A phenylalanine on a strand stands out at this site, offering an aromatic patch beside a largely polar helix. The target is a DUF503 domain-containing protein from Natranaerovirga, possibly just one domain of it, and the binder is an antibody Fv. Nothing here has been tested at the bench: all structures and effects on binding are computed.

Target: MFVHYCNFSILIYDSFSLKDKRSVVKSIINKSKQKFNISISELNSLDIQNKADIGIACVGNTSIICEQTIQSFTTFVENNYNIDILRQDCQFAVLKS

Starting Fv: VH: EVQLQQSGAELVRPGASVKLSCTASGFTFTDYYMHWVKQRPEQGLEWIGRILPLAGETEYDPSFQGKATITADTSSNTAYLELSSLTSEDTAVYYCTRFDPLDRYAMDYWGQGTSVTVSS VL: DIQMTQSPASLSASVGETVTITCRASGNVIRYLAWYQQKQGKSPQLLVYNSKNLLDGVPSRFSGSGSGTQYSLKINSLQPEDFGSYYCQHLLVSHPFTFGGGTKLEVK

Co-folded model of the target and the binder:
Amino acid sequence: MFVHYCNFSILIYDSFSLKDKRSVVKSIINKSKQKFNISISELNSLDIQNKADIGIACVGNTSIICEQTIQSFTTFVENNYNIDILRQDCQFAVLKS
Amino acid sequence: EVQLQQSGAELVRPGASVKLSCTASGFTFTDYYMHWVKQRPEQGLEWIGRILPLAGETEYDPSFQGKATITADTSSNTAYLELSSLTSEDTAVYYCTRFDPLDRYAMDYWGQGTSVTVSS
Amino acid sequence: DIQMTQSPASLSASVGETVTITCRASGNVIRYLAWYQQKQGKSPQLLVYNSKNLLDGVPSRFSGSGSGTQYSLKINSLQPEDFGSYYCQHLLVSHPFTFGGGTKLEVK
Repeated sequence: MFVHYCNFSILIYDSFSLKDKRSVVKSIINKSKQKFNISISELNSLDIQNKADIGIACVGNTSIICEQTIQSFTTFVENNYNIDILRQDCQFAVLKS
Repeated sequence: EVQLQQSGAELVRPGASVKLSCTASGFTFTDYYMHWVKQRPEQGLEWIGRILPLAGETEYDPSFQGKATITADTSSNTAYLELSSLTSEDTAVYYCTRFDPLDRYAMDYWGQGTSVTVSS
Repeated sequence: DIQMTQSPASLSASVGETVTITCRASGNVIRYLAWYQQKQGKSPQLLVYNSKNLLDGVPSRFSGSGSGTQYSLKINSLQPEDFGSYYCQHLLVSHPFTFGGGTKLEVK
């Protein structure tokens, strides 16, 4: 069993208030939950109006399946939102059953 | 300091096999993927495949399936590339490279390359 | 599988000129793209990851850009050490991680 988990730091363009930022982040989280089999949450930078830290995790029976899920998430976010992914910090674990 | 030290040049006969090595130091070997890349004389780069040493999981370009076998030994921090049934088309420099799956998601350190010459 | 078409195949330029190398992917929606530099007789070295992020220590005269299927590497004000070969590579995990055919940048 493979688990991949990532912290994404994103810059949100055209965000001029915490209300603007929260709207974008909530949309990313809600739509990503619908499209991908992931756990997802906003993490740090909660009080910064144009930046967000988003954590995701996924499980799979191969490392490749987890990588595909993470790449599908990042592709979806960058194509559908006016944002920039500044940093991606990922780790993986192999758990035997 | 990150280092990838590759084995020395090989002169081999057609139909033989060769096993190249790549010894890693300066980083946690099991946190990264190890990739192999082929470069024929005066030609571009060809991706051969990769291994995740932590789990032994491999992936190959379809054109190298049956030709290449990638393995790793986590006790010696060494990745291997075995090439079988050698022909003149296998004459090339073979690079091992570290792939950062964490931050860069790219081949961030490269070995010095191993020259393989297949001659009749 | 995704093919990477890199152009031009060769380019002659003088120190101080600005050059642009392009890479076109046959598949849609690629942000996972890296640029490498290979000097004559040396191993490739990473320049740009995630299409636009410079590796630490790479001079700011290099810049990566693009989205979707088209990507570019721009070198402002060429320096003598910038001559060599340049390769793009896609890193979309559902496909083999193929390289572009390369661009040889030579001094005029």

Numbering runs sequentially along each chain, without an antibody scheme. The heavy loops reach that phenylalanine, target Phe92, and target Glu67 on the helix. The light loops cover target Gln71 and pair with target Glu78 and Asp84. Each step is compared with the baseline, the best design so far.

## Step 1: heavy 54, light 94

The mutations are heavy Leu54Ala/light Ser94Thr. The leucine packs against target Phe92 and Val94, while the serine grazes target Gln68. The predicted verdict is neutral, and the baseline stays. Alanine gives up most of that packing and threonine settles against Gln68, so the changes may cancel or both matter little.

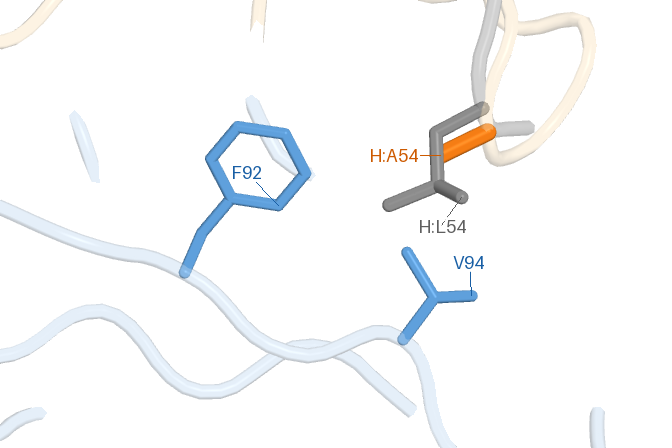
Heavy Leu54Ala by target Phe92 and Val94, with the old side chain gray, the new one orange and target residues blue. In every panel, a dashed line is a polar contact in that particular model; the text counts only contacts that most of the models share.

## Step 2: light 91

Light Leu91Phe changes a residue whose backbone hydrogen-bonds to target Gln71. It leaves the modelled hold about as it was, and the baseline stands. The bond survives, as expected for a main-chain contact, and the ring finds no target partner.

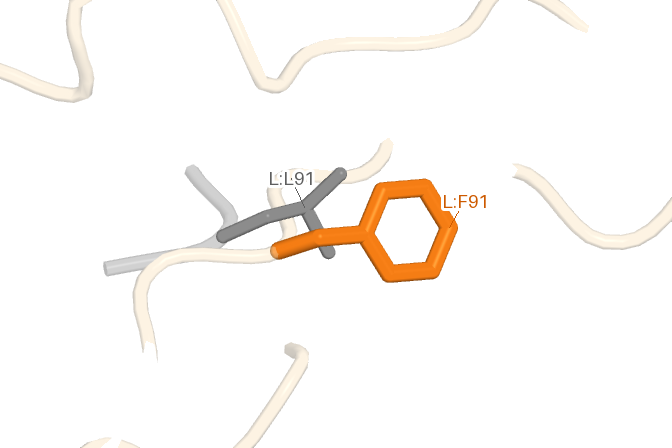
Light Leu91Phe, with no target residue near enough to draw.

## Step 3: heavy 33 and 57

In heavy Tyr33Ala/Glu57Leu, the tyrosine starts out hydrogen-bonded to target Ser63 and Glu67. The glutamate lies against target Thr62, Ser63 and Ile64, bonding to the Ser63 backbone. With both applied, predicted binding is greatly reduced, and the pair is dropped. No reliable pose emerges. Stripping polar groups from the start of the helix probably removes an anchor, though either mutation could be responsible.

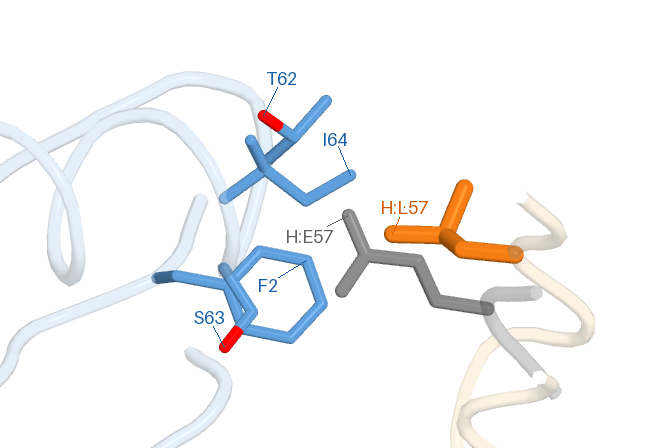
Heavy Glu57Leu beside target Phe2, Thr62, Ser63 and Ile64.

## Step 4: heavy 54, light 53

Next is heavy Leu54Ala/light Asn53Arg. The leucine rests on target Phe92 and Val94, and the asparagine only brushes target Leu86. The verdict is a predicted gain, making this pair the baseline.

The arginine forms a salt bridge with target Asp84 and a hydrogen bond to the Ile85 backbone, suiting a long cation to this acidic stretch of strand. Alanine again loses packing. Since it brought no gain in step 1, arginine is the likelier contributor, though it is never tested alone.

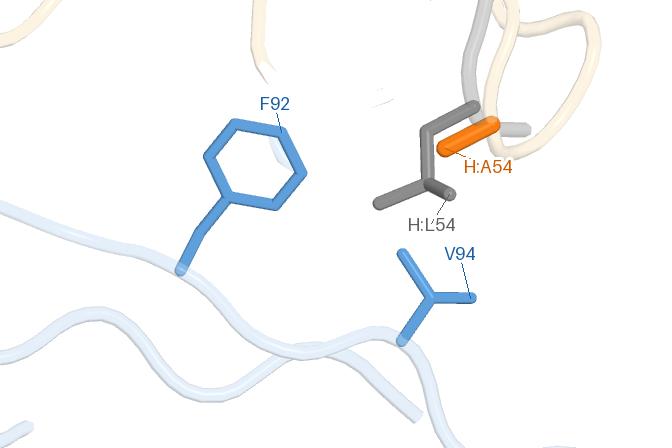
Heavy Leu54Ala near target Phe92 and Val94.

## Step 5: heavy 31, light 91

Heavy Asp31Leu/light Leu91Thr replaces an aspartate at the fringe of target Phe92 and the leucine whose backbone bonds to target Gln71. The modelled hold is looser, so neither is kept. The new leucine still hardly reaches Phe92, and threonine keeps the backbone bond, but heavy Tyr105 loses its bond to Gln71. A small residue at light 91 may support the neighboring loop less well, although the heavy mutation could also be the cause.

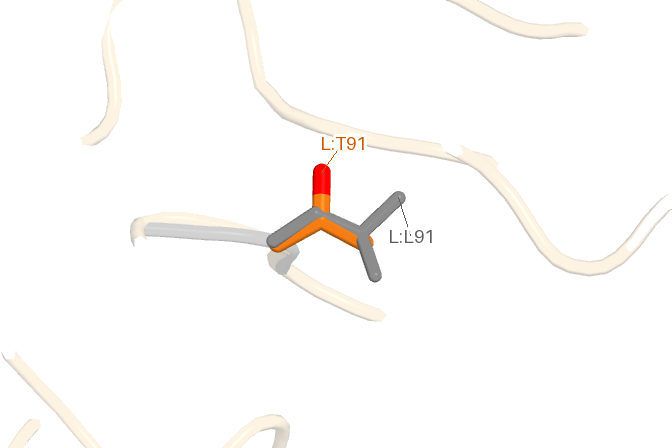
Light Leu91Thr, with no target residue within drawing range.

## Step 6: light 53 and 93

Light Arg53Phe/Val93Asn alters the arginine paired with target Asp84 and a valine packed against target Glu67, Gln68 and Gln71. With these applied, computed binding falls sharply, and the baseline is retained. Phenylalanine trades the arginine's polar bonds for packing on target Leu86. Asparagine keeps the valine's contacts and adds a bond to the Glu67 backbone. The lost salt bridge and the cost of burying an amide are both plausible reasons.

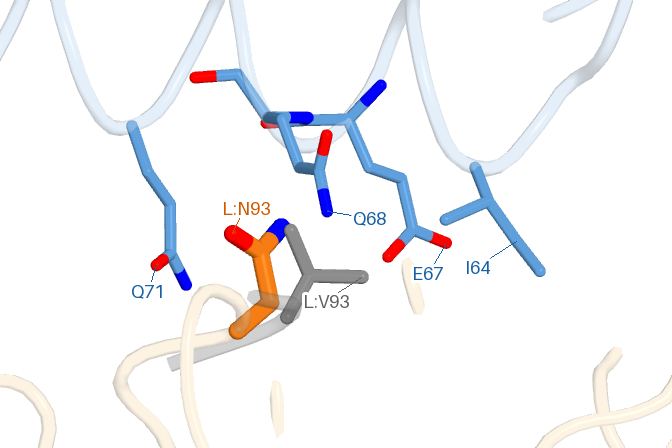
Light Val93Asn among target Ile64, Glu67, Gln68 and Gln71.

## Step 7: light 32 and 52

Here we have light Tyr32Ala/Lys52Val. The tyrosine lies on target Gln71 and hydrogen-bonds to Thr74, while the lysine pairs with target Asp84. The verdict is a large predicted loss, and both are discarded. The complex has no dependable pose, perhaps because the short replacements give up contacts on helix and strand at once.

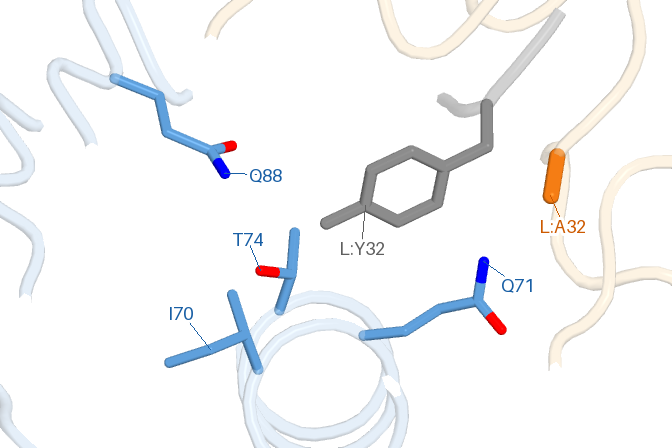
Light Tyr32Ala facing target Ile70, Gln71, Thr74 and Gln88.

## Step 8: light 94

Light Ser94Phe replaces the serine that skims target Gln68. It leaves the predicted hold essentially unchanged and is not adopted. The ring packs on Gln68, as threonine did, suggesting a rim position that accepts bulk without rewarding it.

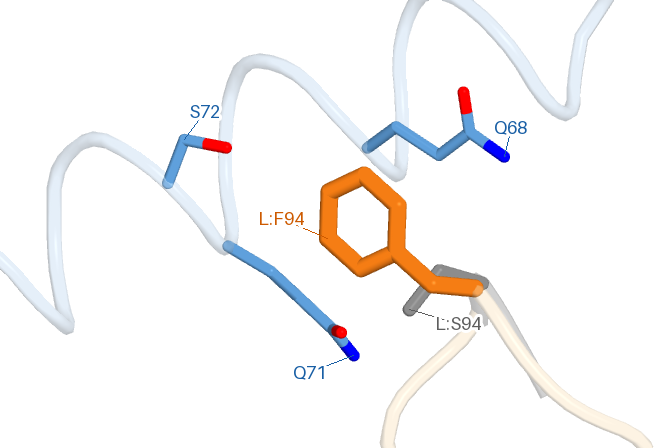
Light Ser94Phe near target Gln68, Gln71 and Ser72.

## Step 9: heavy 52, light 53

Heavy Leu52Val/light Arg53Ile changes a leucine on target Phe92 and the arginine bonded to target Asp84 and Ile85. With both applied, modelled binding is maintained, and the baseline stays. Valine still meets Phe92, but isoleucine only grazes target Leu86. Meanwhile heavy Tyr33 gains packing on Phe92, and heavy Arg50 and Glu57 take over its bonding to target Ser63. Either this compensates, or the arginine matters less than step 4 suggests.

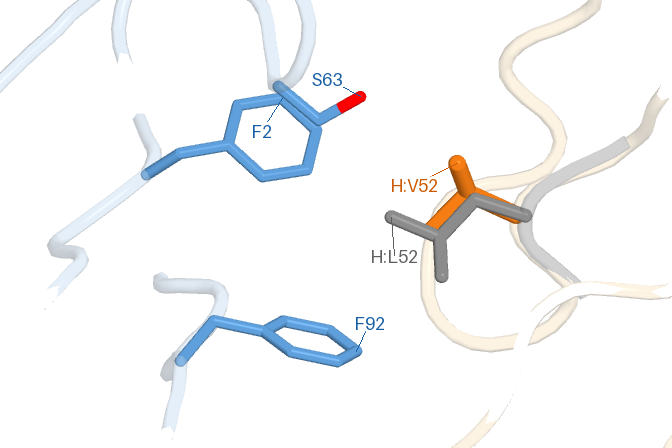
Heavy Leu52Val beside target Phe2, Ser63 and Phe92.

## Step 10: heavy 105

Heavy Tyr105Met replaces a tyrosine that hydrogen-bonds to target Glu67 and Gln71. The computed verdict is a loss, so tyrosine stays. Methionine makes neither bond and only brushes target Gln88. A flexible chain probably fills this space less well than a ring.

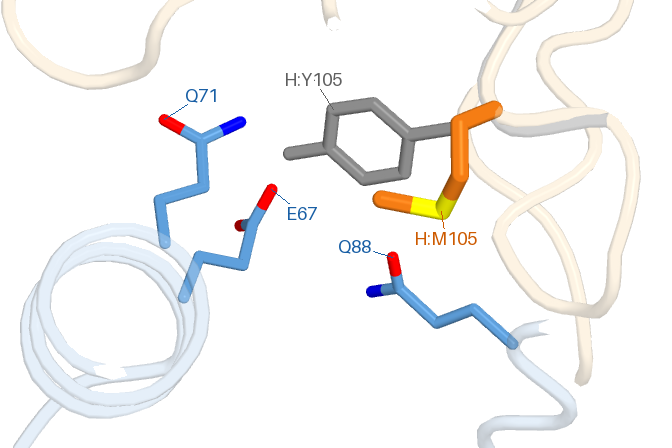
Heavy Tyr105Met with target Glu67, Gln71 and Gln88.

## Step 11: light 30

Light Ile30Gln swaps a residue resting on target Thr75. The predicted hold is much the same, and the baseline stands. Glutamine keeps that packing and adds a hydrogen bond to target Asn79, which may do little more than replace bonds to water.

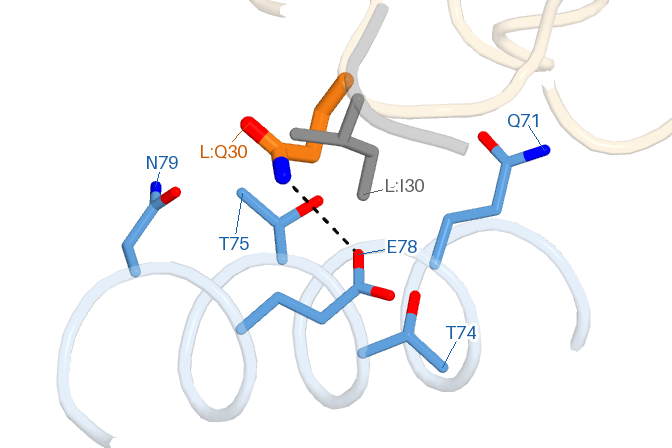
Light Ile30Gln along target Gln71, Thr74, Thr75, Glu78 and Asn79.

## Step 12: heavy 105

Heavy Tyr105Trp revisits the tyrosine bonded to target Glu67 and Gln71. With it applied, predicted binding is maintained, and the baseline is unchanged. Tryptophan loses both bonds but packs on Glu67. Set against methionine, this suggests that an aromatic ring reaching the helix matters more than the hydroxyl itself.

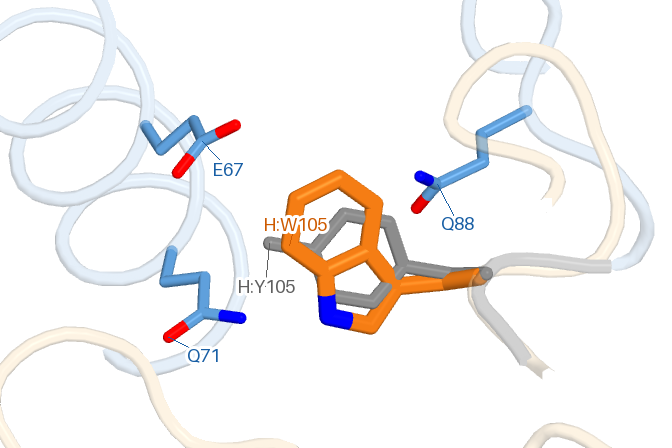
Heavy Tyr105Trp with target Glu67, Gln71 and Gln88.

## Step 13: heavy 32, light 53

Heavy Tyr32Lys/light Arg53Met changes a tyrosine with no lasting target contact and the arginine paired with target Asp84. The verdict is a predicted loss, and neither is carried forward. Neither new side chain engages the target steadily. The missing salt bridge may hurt, but step 9 tolerated its removal, so an indirect effect of the lysine is also possible.

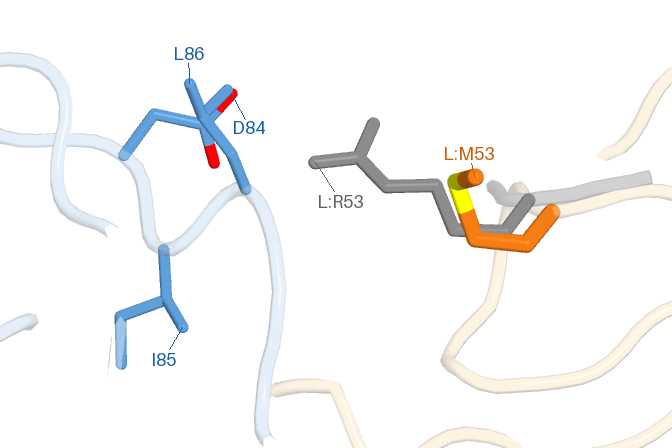
Light Arg53Met near target Asp84, Ile85 and Leu86.

## Step 14: heavy 101, light 30

In heavy Pro101Ile/light Ile30Gly, the proline starts in faint contact with target Cys90 and Phe92, and the light isoleucine sits on target Thr75. The pair tightens the modelled hold and becomes the baseline.

The new heavy isoleucine packs on Phe92, a good match of branched hydrocarbon to aromatic ring. Glycine gives up Thr75, while neighboring light Arg31 exchanges a bond to target Gln88 for one to the Ile85 backbone. Better packing, a freer light loop, or both could explain the gain.

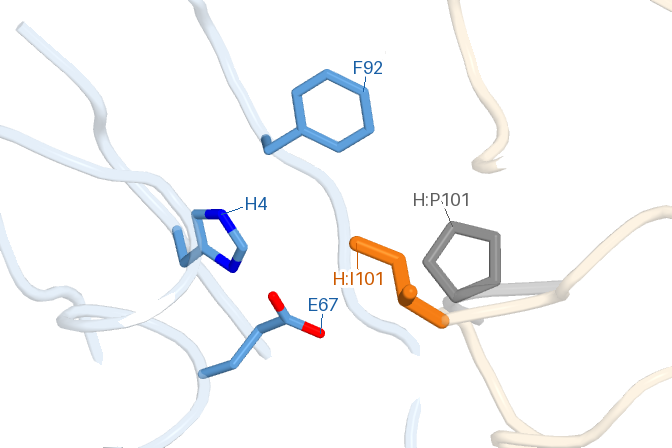
Heavy Pro101Ile among target His4, Glu67 and Phe92.

## Step 15: heavy 52

Heavy Leu52Ile changes a leucine now touching target Phe2 and Phe92. With it applied, predicted binding is enhanced, and it joins the baseline. Isoleucine keeps only Phe2, but heavy Tyr33 gains packing on target Phe92 and Ser63, and heavy Glu57 on Phe2. Moving the branch nearer the backbone apparently lets these neighbors settle in, despite some lost hydrogen bonds. Valine, branched the same way, also brought heavy Tyr33 onto Phe92.

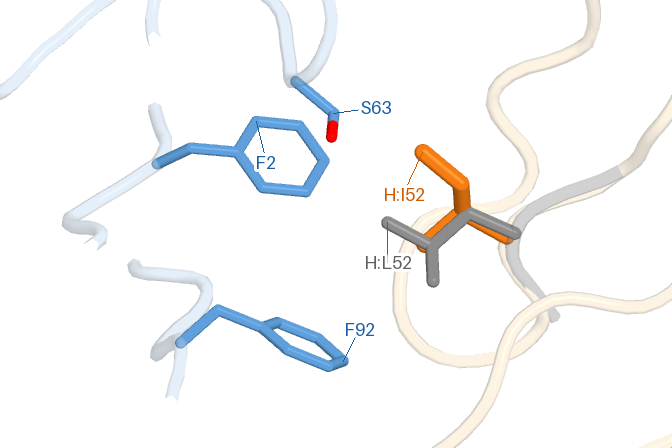
Heavy Leu52Ile beside target Phe2, Ser63 and Phe92.

## Step 16: light 32 and 93

Light Tyr32Arg/Val93Asp replaces the tyrosine on target Gln71 and Thr74 and the valine nestled among target Ile64, Glu67, Gln68 and Gln71. The predicted verdict is a large loss, so the baseline holds. Arginine makes only glancing contacts, and aspartate puts a negative charge beside Glu67. Lost ring packing and charge repulsion probably both contribute, though they cannot be separated here.

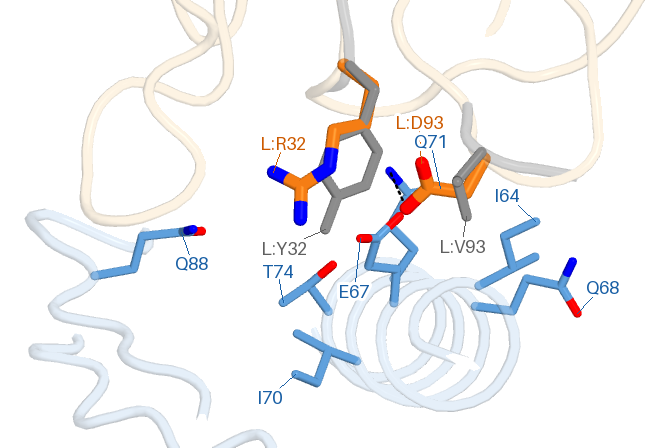
Light Tyr32Arg/Val93Asp with target Ile64, Glu67, Gln68, Gln71 and Thr74 among the surrounding residues.

## The resulting design

The best design comes from step 15 and carries heavy Leu52Ile/Leu54Ala/Pro101Ile and light Ile30Gly/Asn53Arg. It is predicted to bind far better than the start, with a confidently modelled interface.

Final Fv: VH: EVQLQQSGAELVRPGASVKLSCTASGFTFTDYYMHWVKQRPEQGLEWIGRIIPAAGETEYDPSFQGKATITADTSSNTAYLELSSLTSEDTAVYYCTRFDILDRYAMDYWGQGTSVTVSS VL: DIQMTQSPASLSASVGETVTITCRASGNVGRYLAWYQQKQGKSPQLLVYNSKRLLDGVPSRFSGSGSGTQYSLKINSLQPEDFGSYYCQHLLVSHPFTFGGGTKLEVK

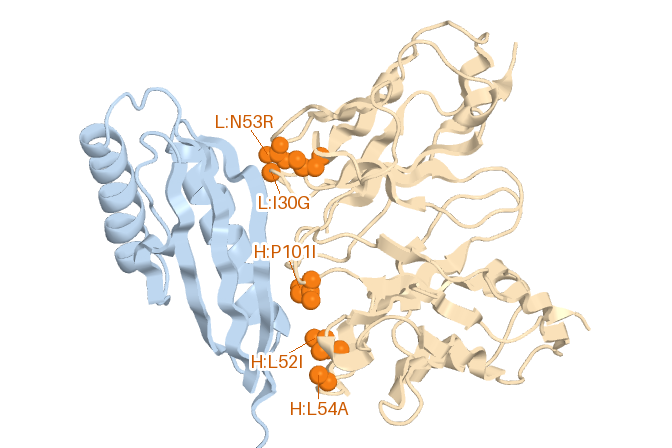
The final complex, with the target pale blue, the binder pale orange and side chains that differ from the start as orange spheres.

## What this target wants

Around target Phe2 and Phe92, the predictions favor branched hydrophobic residues at heavy 52 and 101, with heavy Tyr33 alongside. Only heavy Ile52 shows a gain on its own.

Along the helix, they favor an aromatic at heavy 105, tyrosine at light 32 and a small nonpolar residue at light 93. They also favor keeping heavy Tyr33 and Glu57 bonded to target Ser63. Target acids are met by cations: heavy Arg50 at Glu67, light Arg31 at Glu78, and light Lys52 and Arg53 at Asp84, although Arg53 can be replaced in at least one context. Light 30 and 94 look permissive.

The predictions argue against methionine at heavy 105, a polar or acidic residue at light 93, and removing heavy Tyr33 or light Tyr32. Apart from the methionine, these cautions rest on paired mutations, so each is provisional.